# Designing an antibody against ChaB

The target is ChaB, a bacterial protein described as a cation transport regulator. The binder, an antibody Fv, sits on a site formed mainly by two helices and the short loop between them.

Target sequence: MAFQSVDHLPQDAKELPEGAQQIFMTAFNSAESDGLSESGAMQVAWSSVTAEYERSESGEWKHKPDAKADRGPLGSMQSS

Starting design: VH: EVQLVQSGAEVKKPGASVKVSCKASGYTFTGSIIHWVRQAPGQGLEWIGYIIPNYGLTTYRRKFQGRVTMTADTSTSTVYMELSSLRSEDTAVYYCARERRGGDHFAYWGQGTLVTVSS VL: DVQVTQSPSSLSASVGDRVTITCRSSQSLKNLHGNDLLSWYLHKPGKAPQLLIYEGSNLESGVPDRFSGSGSGTDFTLTISSLQPEDFATYYCQQYSDSLFTFGQGTKVEIK

This is the structural model for those sequences.
């Protein structure tokens, strides 16, 4: 019972940032293909999300800080 | 054939801990979820929680949060449930159970382990 | 939390009788796919529980077809069409719609 797109995720997972939604869906679908129940696959999916993302003090989901610092200016040759 | 074989009966004093094991036969251990259920004398079945052995993830009923710990040893296909700060009310038969692949229903059960908590 | 209540708490019946046991939930047990997340178990003293019915109405492999499950949403029934001597036991429904696996209080079936 795999999710075919992020639009089919449970409501609380739909509120995740787009990158976290993809992690959720991929982890859920992989766990189900391993033979886990829906309850187990849901727990695996959330655990996979919280490995990469955290809730800020404002309640907003944010990607955890990278280990590397990027010193180059983002978009130095680009205008947004 | 799926079989779940549990460790033997235990007698404990209040305040102690008990660790019950549940050994699964065969390669179906990974990719499964192992639940623990108990029945105290004169009471119905009570769900305690589960562990997902391949992922090391656990969920416990709120009543047991802080007193129960479930672990798995995938190399021996064994799950453990440890219950601490034992009370007389924890006297029960403890069962492990495994979900059928792809389902949330408990198709396979261990034989049960009697834990007696008495002064 | 989702609660389930069984009725009756106990009953006495003769071999050959039709027995029905009900399980009522405080809220719908359907998942997003419309499946009823409700199972029935049989439990005898000194033995492990045995799964009879899953997802409301599906008979577990190896369970005699005198057992059947019916109902949907909040109201479920386990039926034993012709009670046998080995069917005296306590029967439990279990809901898992909220990822917590809650058992009903049980129904004891005694053979006269």

Residues are numbered sequentially along each chain, and the binder's are marked heavy or light. Every structure and effect here comes from comparing computed models, not from measurement.

## Round 1

Q: Plainly, are heavy S32K, E99Q and R101H together predicted to help or harm binding?

A: They harm it, so the starting design remains the running best. Originally, heavy E99 hydrogen-bonds to target S37, heavy R101 bonds to the backbone of target S33 and D34, and heavy S32 grazes target L36. The variant cannot be placed reliably. Disrupting those bonds may be the cause, but no single substitution can be blamed.

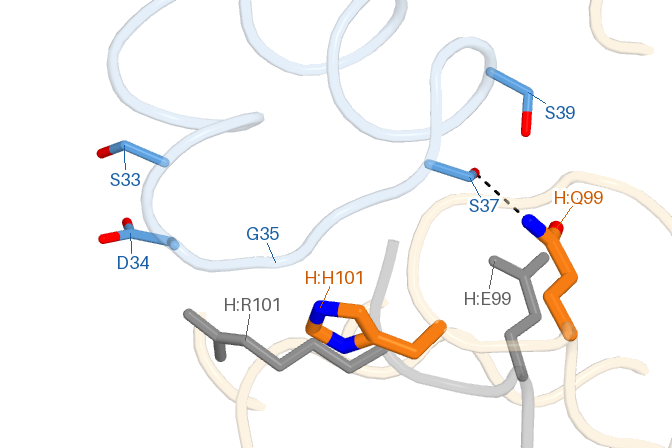
Heavy R101H and E99Q, with old side chains in gray, new ones in orange, and target S33, D34, G35, S37 and S39 in blue. Here and below, any dashes link polar atoms that lie close in one sampled model; the text goes by what most predictions agree on, which may be fewer bonds.

## Round 2

Q: Would heavy G102K hurt the binder's predicted grip?

A: No, it would improve it, and the substitution is carried forward. This CDR-H3 position keeps its backbone hydrogen bond with target G35, and the lysine now also rests against that residue. Light N31 settles against target E38 too. Target G35 has no side chain, which probably leaves exposed backbone for the lysine to cover.

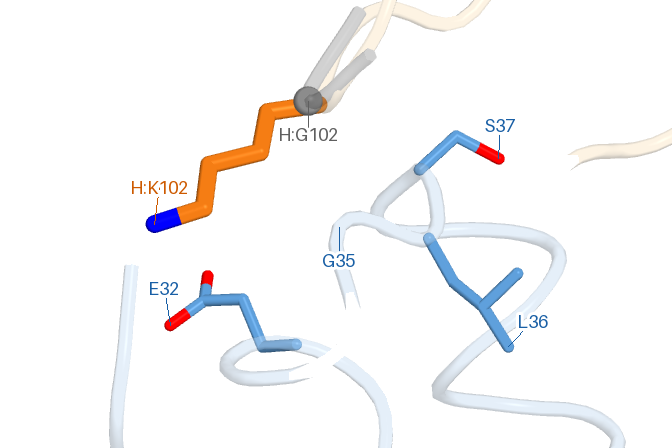
Heavy G102K beside target E32, G35, L36 and S37.

## Round 3

Q: Is light K30Y predicted to bind less well than the running best?

A: No, about as well, and it is not kept. Neither lysine nor tyrosine at this CDR-L1 position holds a lasting contact with the target. Nearby, light N31 loses its packing against target E38, and light L32 against target P10, at no evident cost.

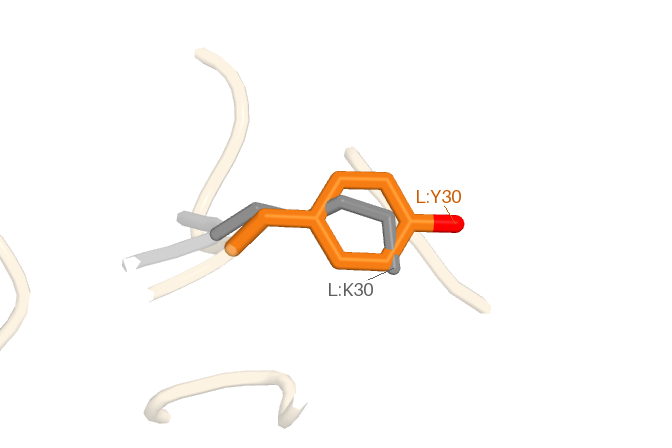
Light K30Y, with no target residue near enough to draw.

## Round 4

Q: Suppose light N31R were present. Would the model give a poorer binder?

A: No, one about as good, so the running best stands. In CDR-L1, the asparagine hydrogen-bonds to target E38 and lies against it, while arginine forms a salt bridge with it. Light L32 meanwhile loses contact with target F3 and P10, which may offset any gain from pairing the charges.

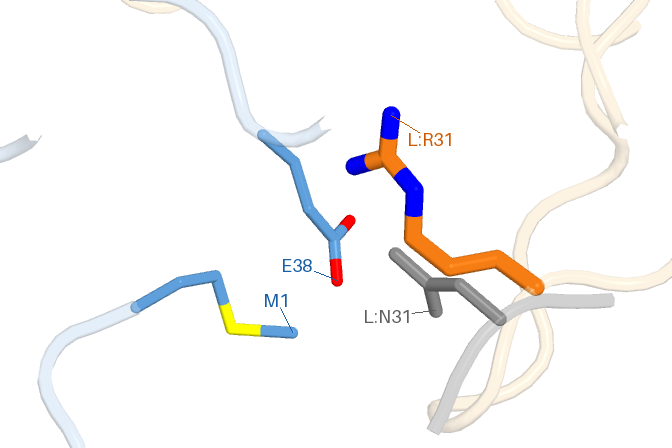
Light N31R with target M1 and E38.

## Round 5

Q: In short, does light S99A help or harm predicted binding?

A: Neither, really, and serine stays. Both side chains at this CDR-L3 position only brush target S39, suggesting that the hydroxyl contributes little. Elsewhere, heavy I52 loses contact with target Q43, and heavy R101 loses its bond to the backbone of target D34.

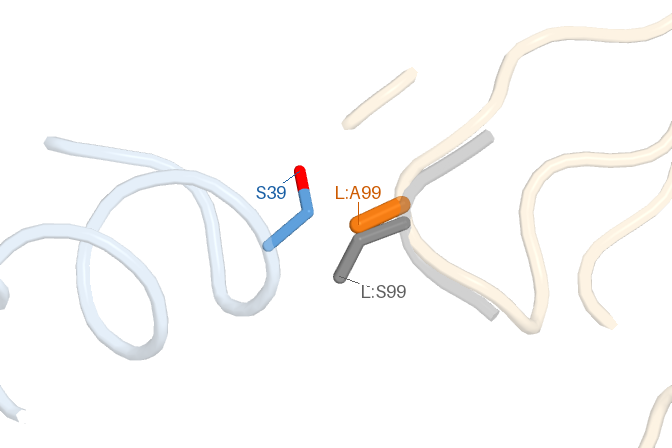
Light S99A next to target S39.

## Round 6

Q: Would heavy G103E loosen the binder's modelled hold?

A: No, it would tighten it, and this becomes the running best. Glycine and glutamate alike make only glancing contact with target S37 from CDR-H3, and light N31 stops resting against target E38. The contacts do not explain the gain.

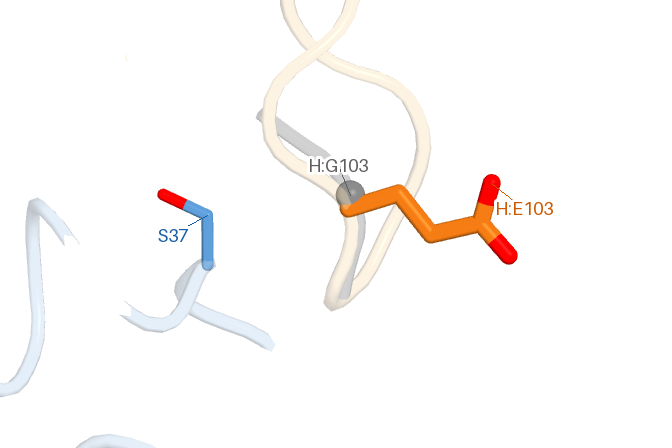
Heavy G103E next to target S37.

## Round 7

Q: Does light L29A bind less well than the running best in the model?

A: No, about as well, and leucine is retained. This CDR-L1 position has no consistent contact with the target in either form. Heavy D104 no longer sits close to the like charge of target E38, but that brings no clear benefit.

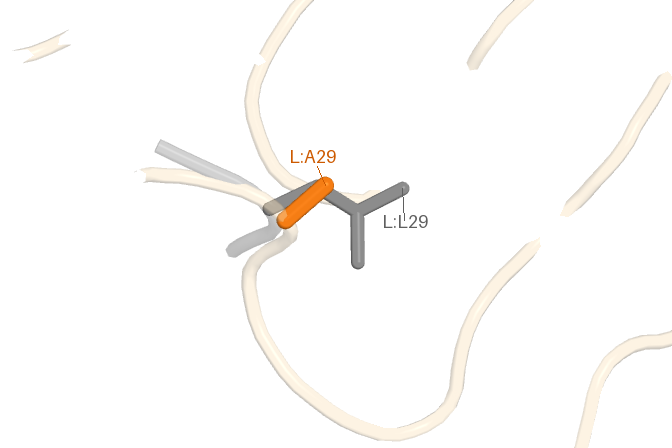
Light L29A, with no target residue within drawing range.

## Round 8

Q: Suppose heavy R101K, light N31S and light Y96F were present. Would a poorer binder be expected?

A: Yes, a poorer one, and all are dropped. Heavy K101 still lies against target G35 but lacks arginine's hydrogen bond to the backbone of target D34. The shorter light S31 only skims target E38, losing asparagine's hydrogen bond. Light position 96 grazes target S39 either way. The lost bonds are plausible causes, though their effects cannot be separated.

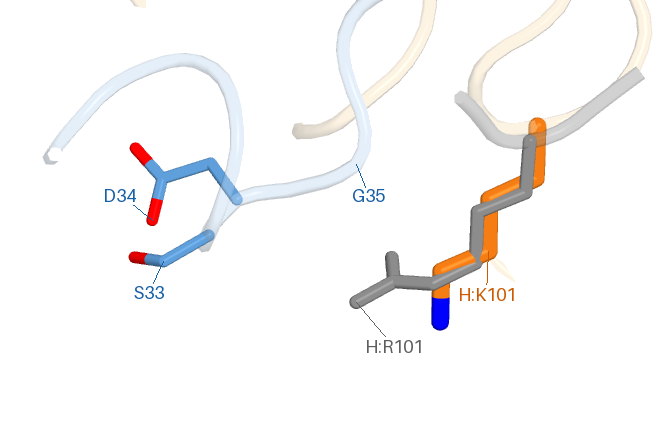
Heavy R101K with target S33, D34 and G35.

## Round 9

Q: Put simply, do heavy I52N and T58Y help or harm computed binding?

A: They harm it, and neither is kept. In CDR-H2, heavy I52 nestles against target L36, G40 and Q43, whereas asparagine offers only a hydrogen bond to Q43. Heavy position 58 trades its backbone bond to target Q43 for contact with target S76, and heavy D104 gains a bond to the backbone of target E38. Losing the nonpolar packing may outweigh these additions, although neither substitution is tested alone.

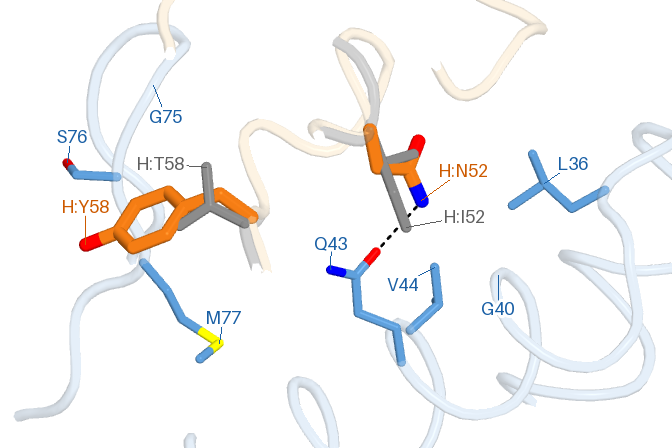
Heavy I52N and T58Y, with the old binder laid onto the new pose, near target L36, G40, Q43, V44 and S76.

## Round 10

Q: Would heavy L57Y hurt the predicted grip on ChaB?

A: Yes, it would weaken it, so leucine stays. Both residues lie against target Q43, V44 and S47 from CDR-H2, so the contacts give no clear reason. Perhaps this helical surface fits a compact aliphatic side chain better than a broad ring.

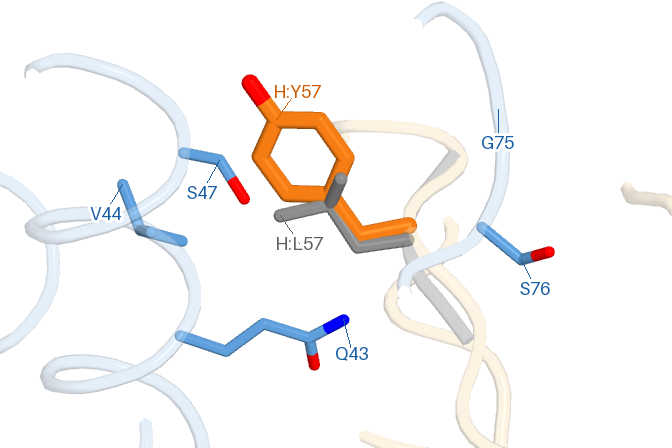
Heavy L57Y with target Q43, V44, S47, G75 and S76.

## Round 11

Q: Is the variant with heavy G31A and E99I predicted to bind less well than the running best?

A: Yes, far less well, and it is discarded. Beforehand, heavy G31 lightly touches target D34, G35 and L36, and heavy E99 hydrogen-bonds to target S37. Afterwards no dependable binding arrangement emerges. Isoleucine's side chain cannot make that bond, and round 1 also loses its pose with heavy E99 replaced, which implicates this position without isolating it.

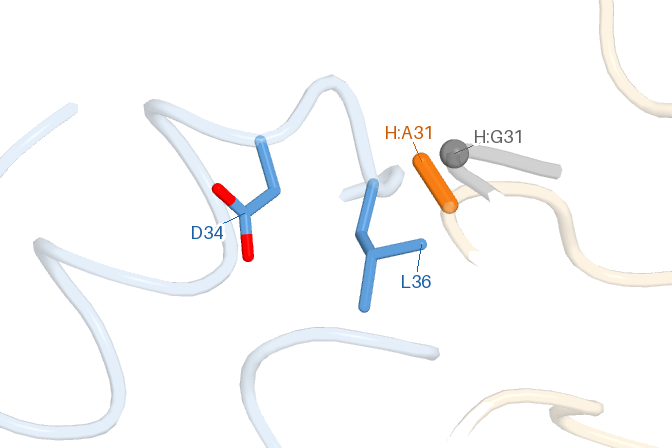
Heavy G31A near target D34 and L36, with the variant laid onto the earlier design's pose.

## Round 12

Q: Suppose heavy G31L were present alone. Would the predicted binder be poorer?

A: Yes, and glycine stays. Leucine turns a glancing CDR-H1 contact with the target loop into packing against target D34. A greasy side chain is probably a poor neighbor for that carboxylate, or the binder's loop may need glycine's flexibility.

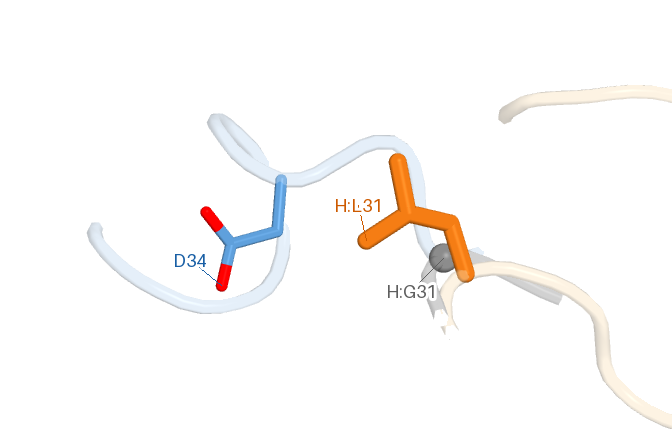
Heavy G31L beside target D34.

## Round 13

Q: Plainly, does heavy I52M help or harm modelled binding?

A: It harms it greatly and is rejected. Methionine keeps isoleucine's contacts with target L36, G40 and Q43 and also reaches V44. New hydrogen bonds join heavy N54 to target D34 and light H33 to target E38, but heavy Y50 and L57 both lose their packing against target Q43. Together with round 9, this suggests that isoleucine's branched, nonpolar shape matters more than added contacts.

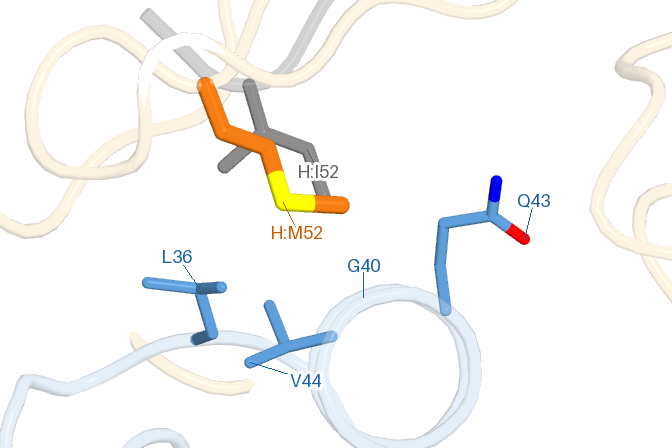
Heavy I52M among target L36, G40, Q43 and V44.

## Round 14

Q: Would heavy T30R with heavy F106L hurt the expected grip?

A: No, they would improve it, and both are carried forward. In CDR-H1, threonine has no lasting target contact, whereas the long, positive arginine forms a salt bridge with target D34. Heavy position 106 in CDR-H3 makes no regular contact either way, and light F101 loses contact with target S39. The salt bridge is the likeliest explanation, but an indirect effect of heavy L106 remains possible.

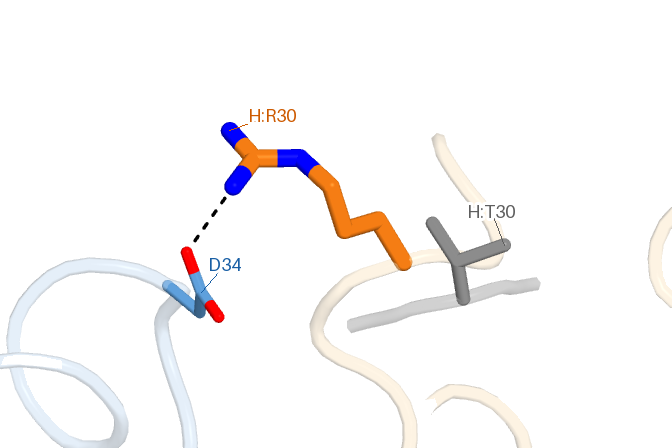
Heavy T30R beside target D34.

## Round 15

Q: With heavy N54H, light K30Y and light D98N, is predicted binding weaker than for the running best?

A: No, it is stronger, and all are kept. None of the original residues holds a steady contact, and of the new ones only heavy H54 grazes target D34. Light L32 gains packing against target F28 and a backbone hydrogen bond to target E38. Heavy D104 loses packing against target S37 and nears the like charge of target E38. The benefit may be indirect and cannot be assigned to one substitution, though light K30Y alone makes little difference in round 3.

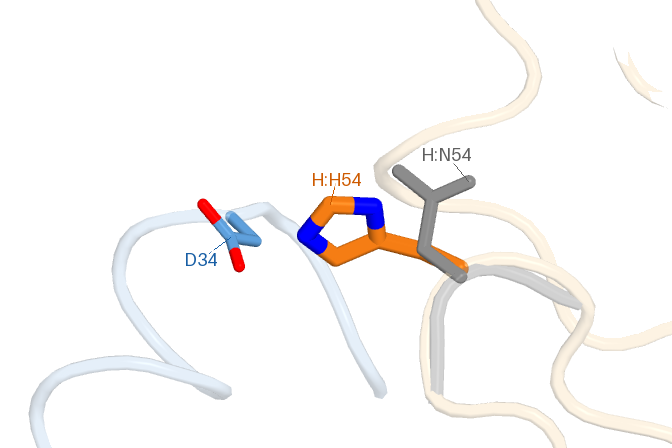
Heavy N54H beside target D34.

## Round 16

Q: Suppose light L32K were present. Would the computed binding be poorer?

A: Yes, so leucine stays. From CDR-L1, light L32 tucks against target F3, F28, E38 and M42, and its backbone bonds to E38. Lysine sustains none of this, and heavy D104 and light Y96 also lose contacts with target S39. A charged side chain probably suits this largely hydrophobic patch poorly, despite the acid nearby.

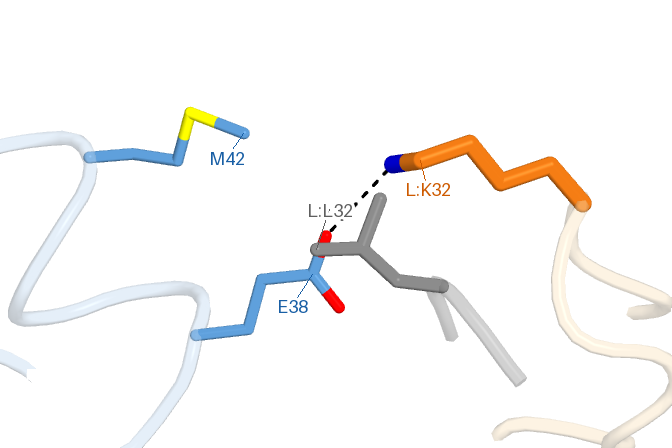
Light L32K near target E38 and M42, with the old binder laid onto the new pose.

## The final design

The overall best is the design from round 15, predicted to bind far better than the start, with a confidently modelled interface. It carries heavy T30R, N54H, G102K, G103E and F106L, plus light K30Y and D98N.

Final design: VH: EVQLVQSGAEVKKPGASVKVSCKASGYTFRGSIIHWVRQAPGQGLEWIGYIIPHYGLTTYRRKFQGRVTMTADTSTSTVYMELSSLRSEDTAVYYCARERRKEDHLAYWGQGTLVTVSS VL: DVQVTQSPSSLSASVGDRVTITCRSSQSLYNLHGNDLLSWYLHKPGKAPQLLIYEGSNLESGVPDRFSGSGSGTDFTLTISSLQPEDFATYYCQQYSNSLFTFGQGTKVEIK

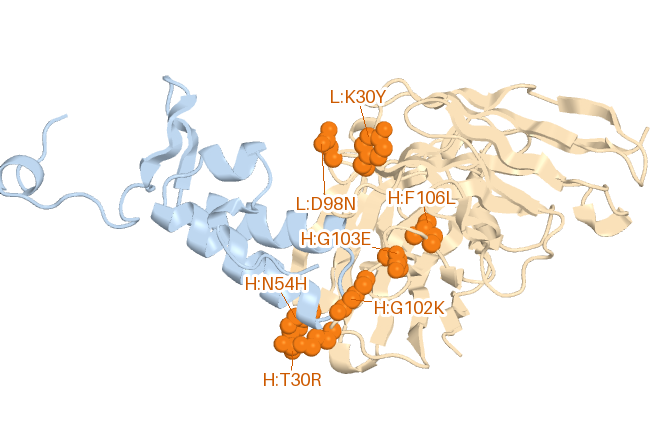
The whole final complex, with the target pale blue, the binder pale orange and side chains that differ from the start as orange spheres.

## What ChaB wants from a binder

The predictions favor aliphatic side chains on the target's nonpolar surfaces: heavy I52 against target L36 and G40, heavy L57 along target Q43 and V44, and light L32 among target F3, F28 and M42. Heavy I33 and Y55, never varied, also cover target L36.

Around the target loop they favor hydrogen-bonding partners: heavy E99 for target S37, heavy D104 for target S37 and S39, and heavy R101 for the backbone of target D34. Long, positive side chains appear to suit the adjacent acids, since the final model has salt bridges from heavy R30 to target D34 and from heavy K102 to target E32. Bridging light position 31 to target E38, however, brings no predicted gain.

The predictions argue against methionine at heavy 52, tyrosine at heavy 57, leucine at heavy 31 and lysine at light 32. Replacing heavy E99 or R101 also looks risky, although that evidence comes only from combined substitutions.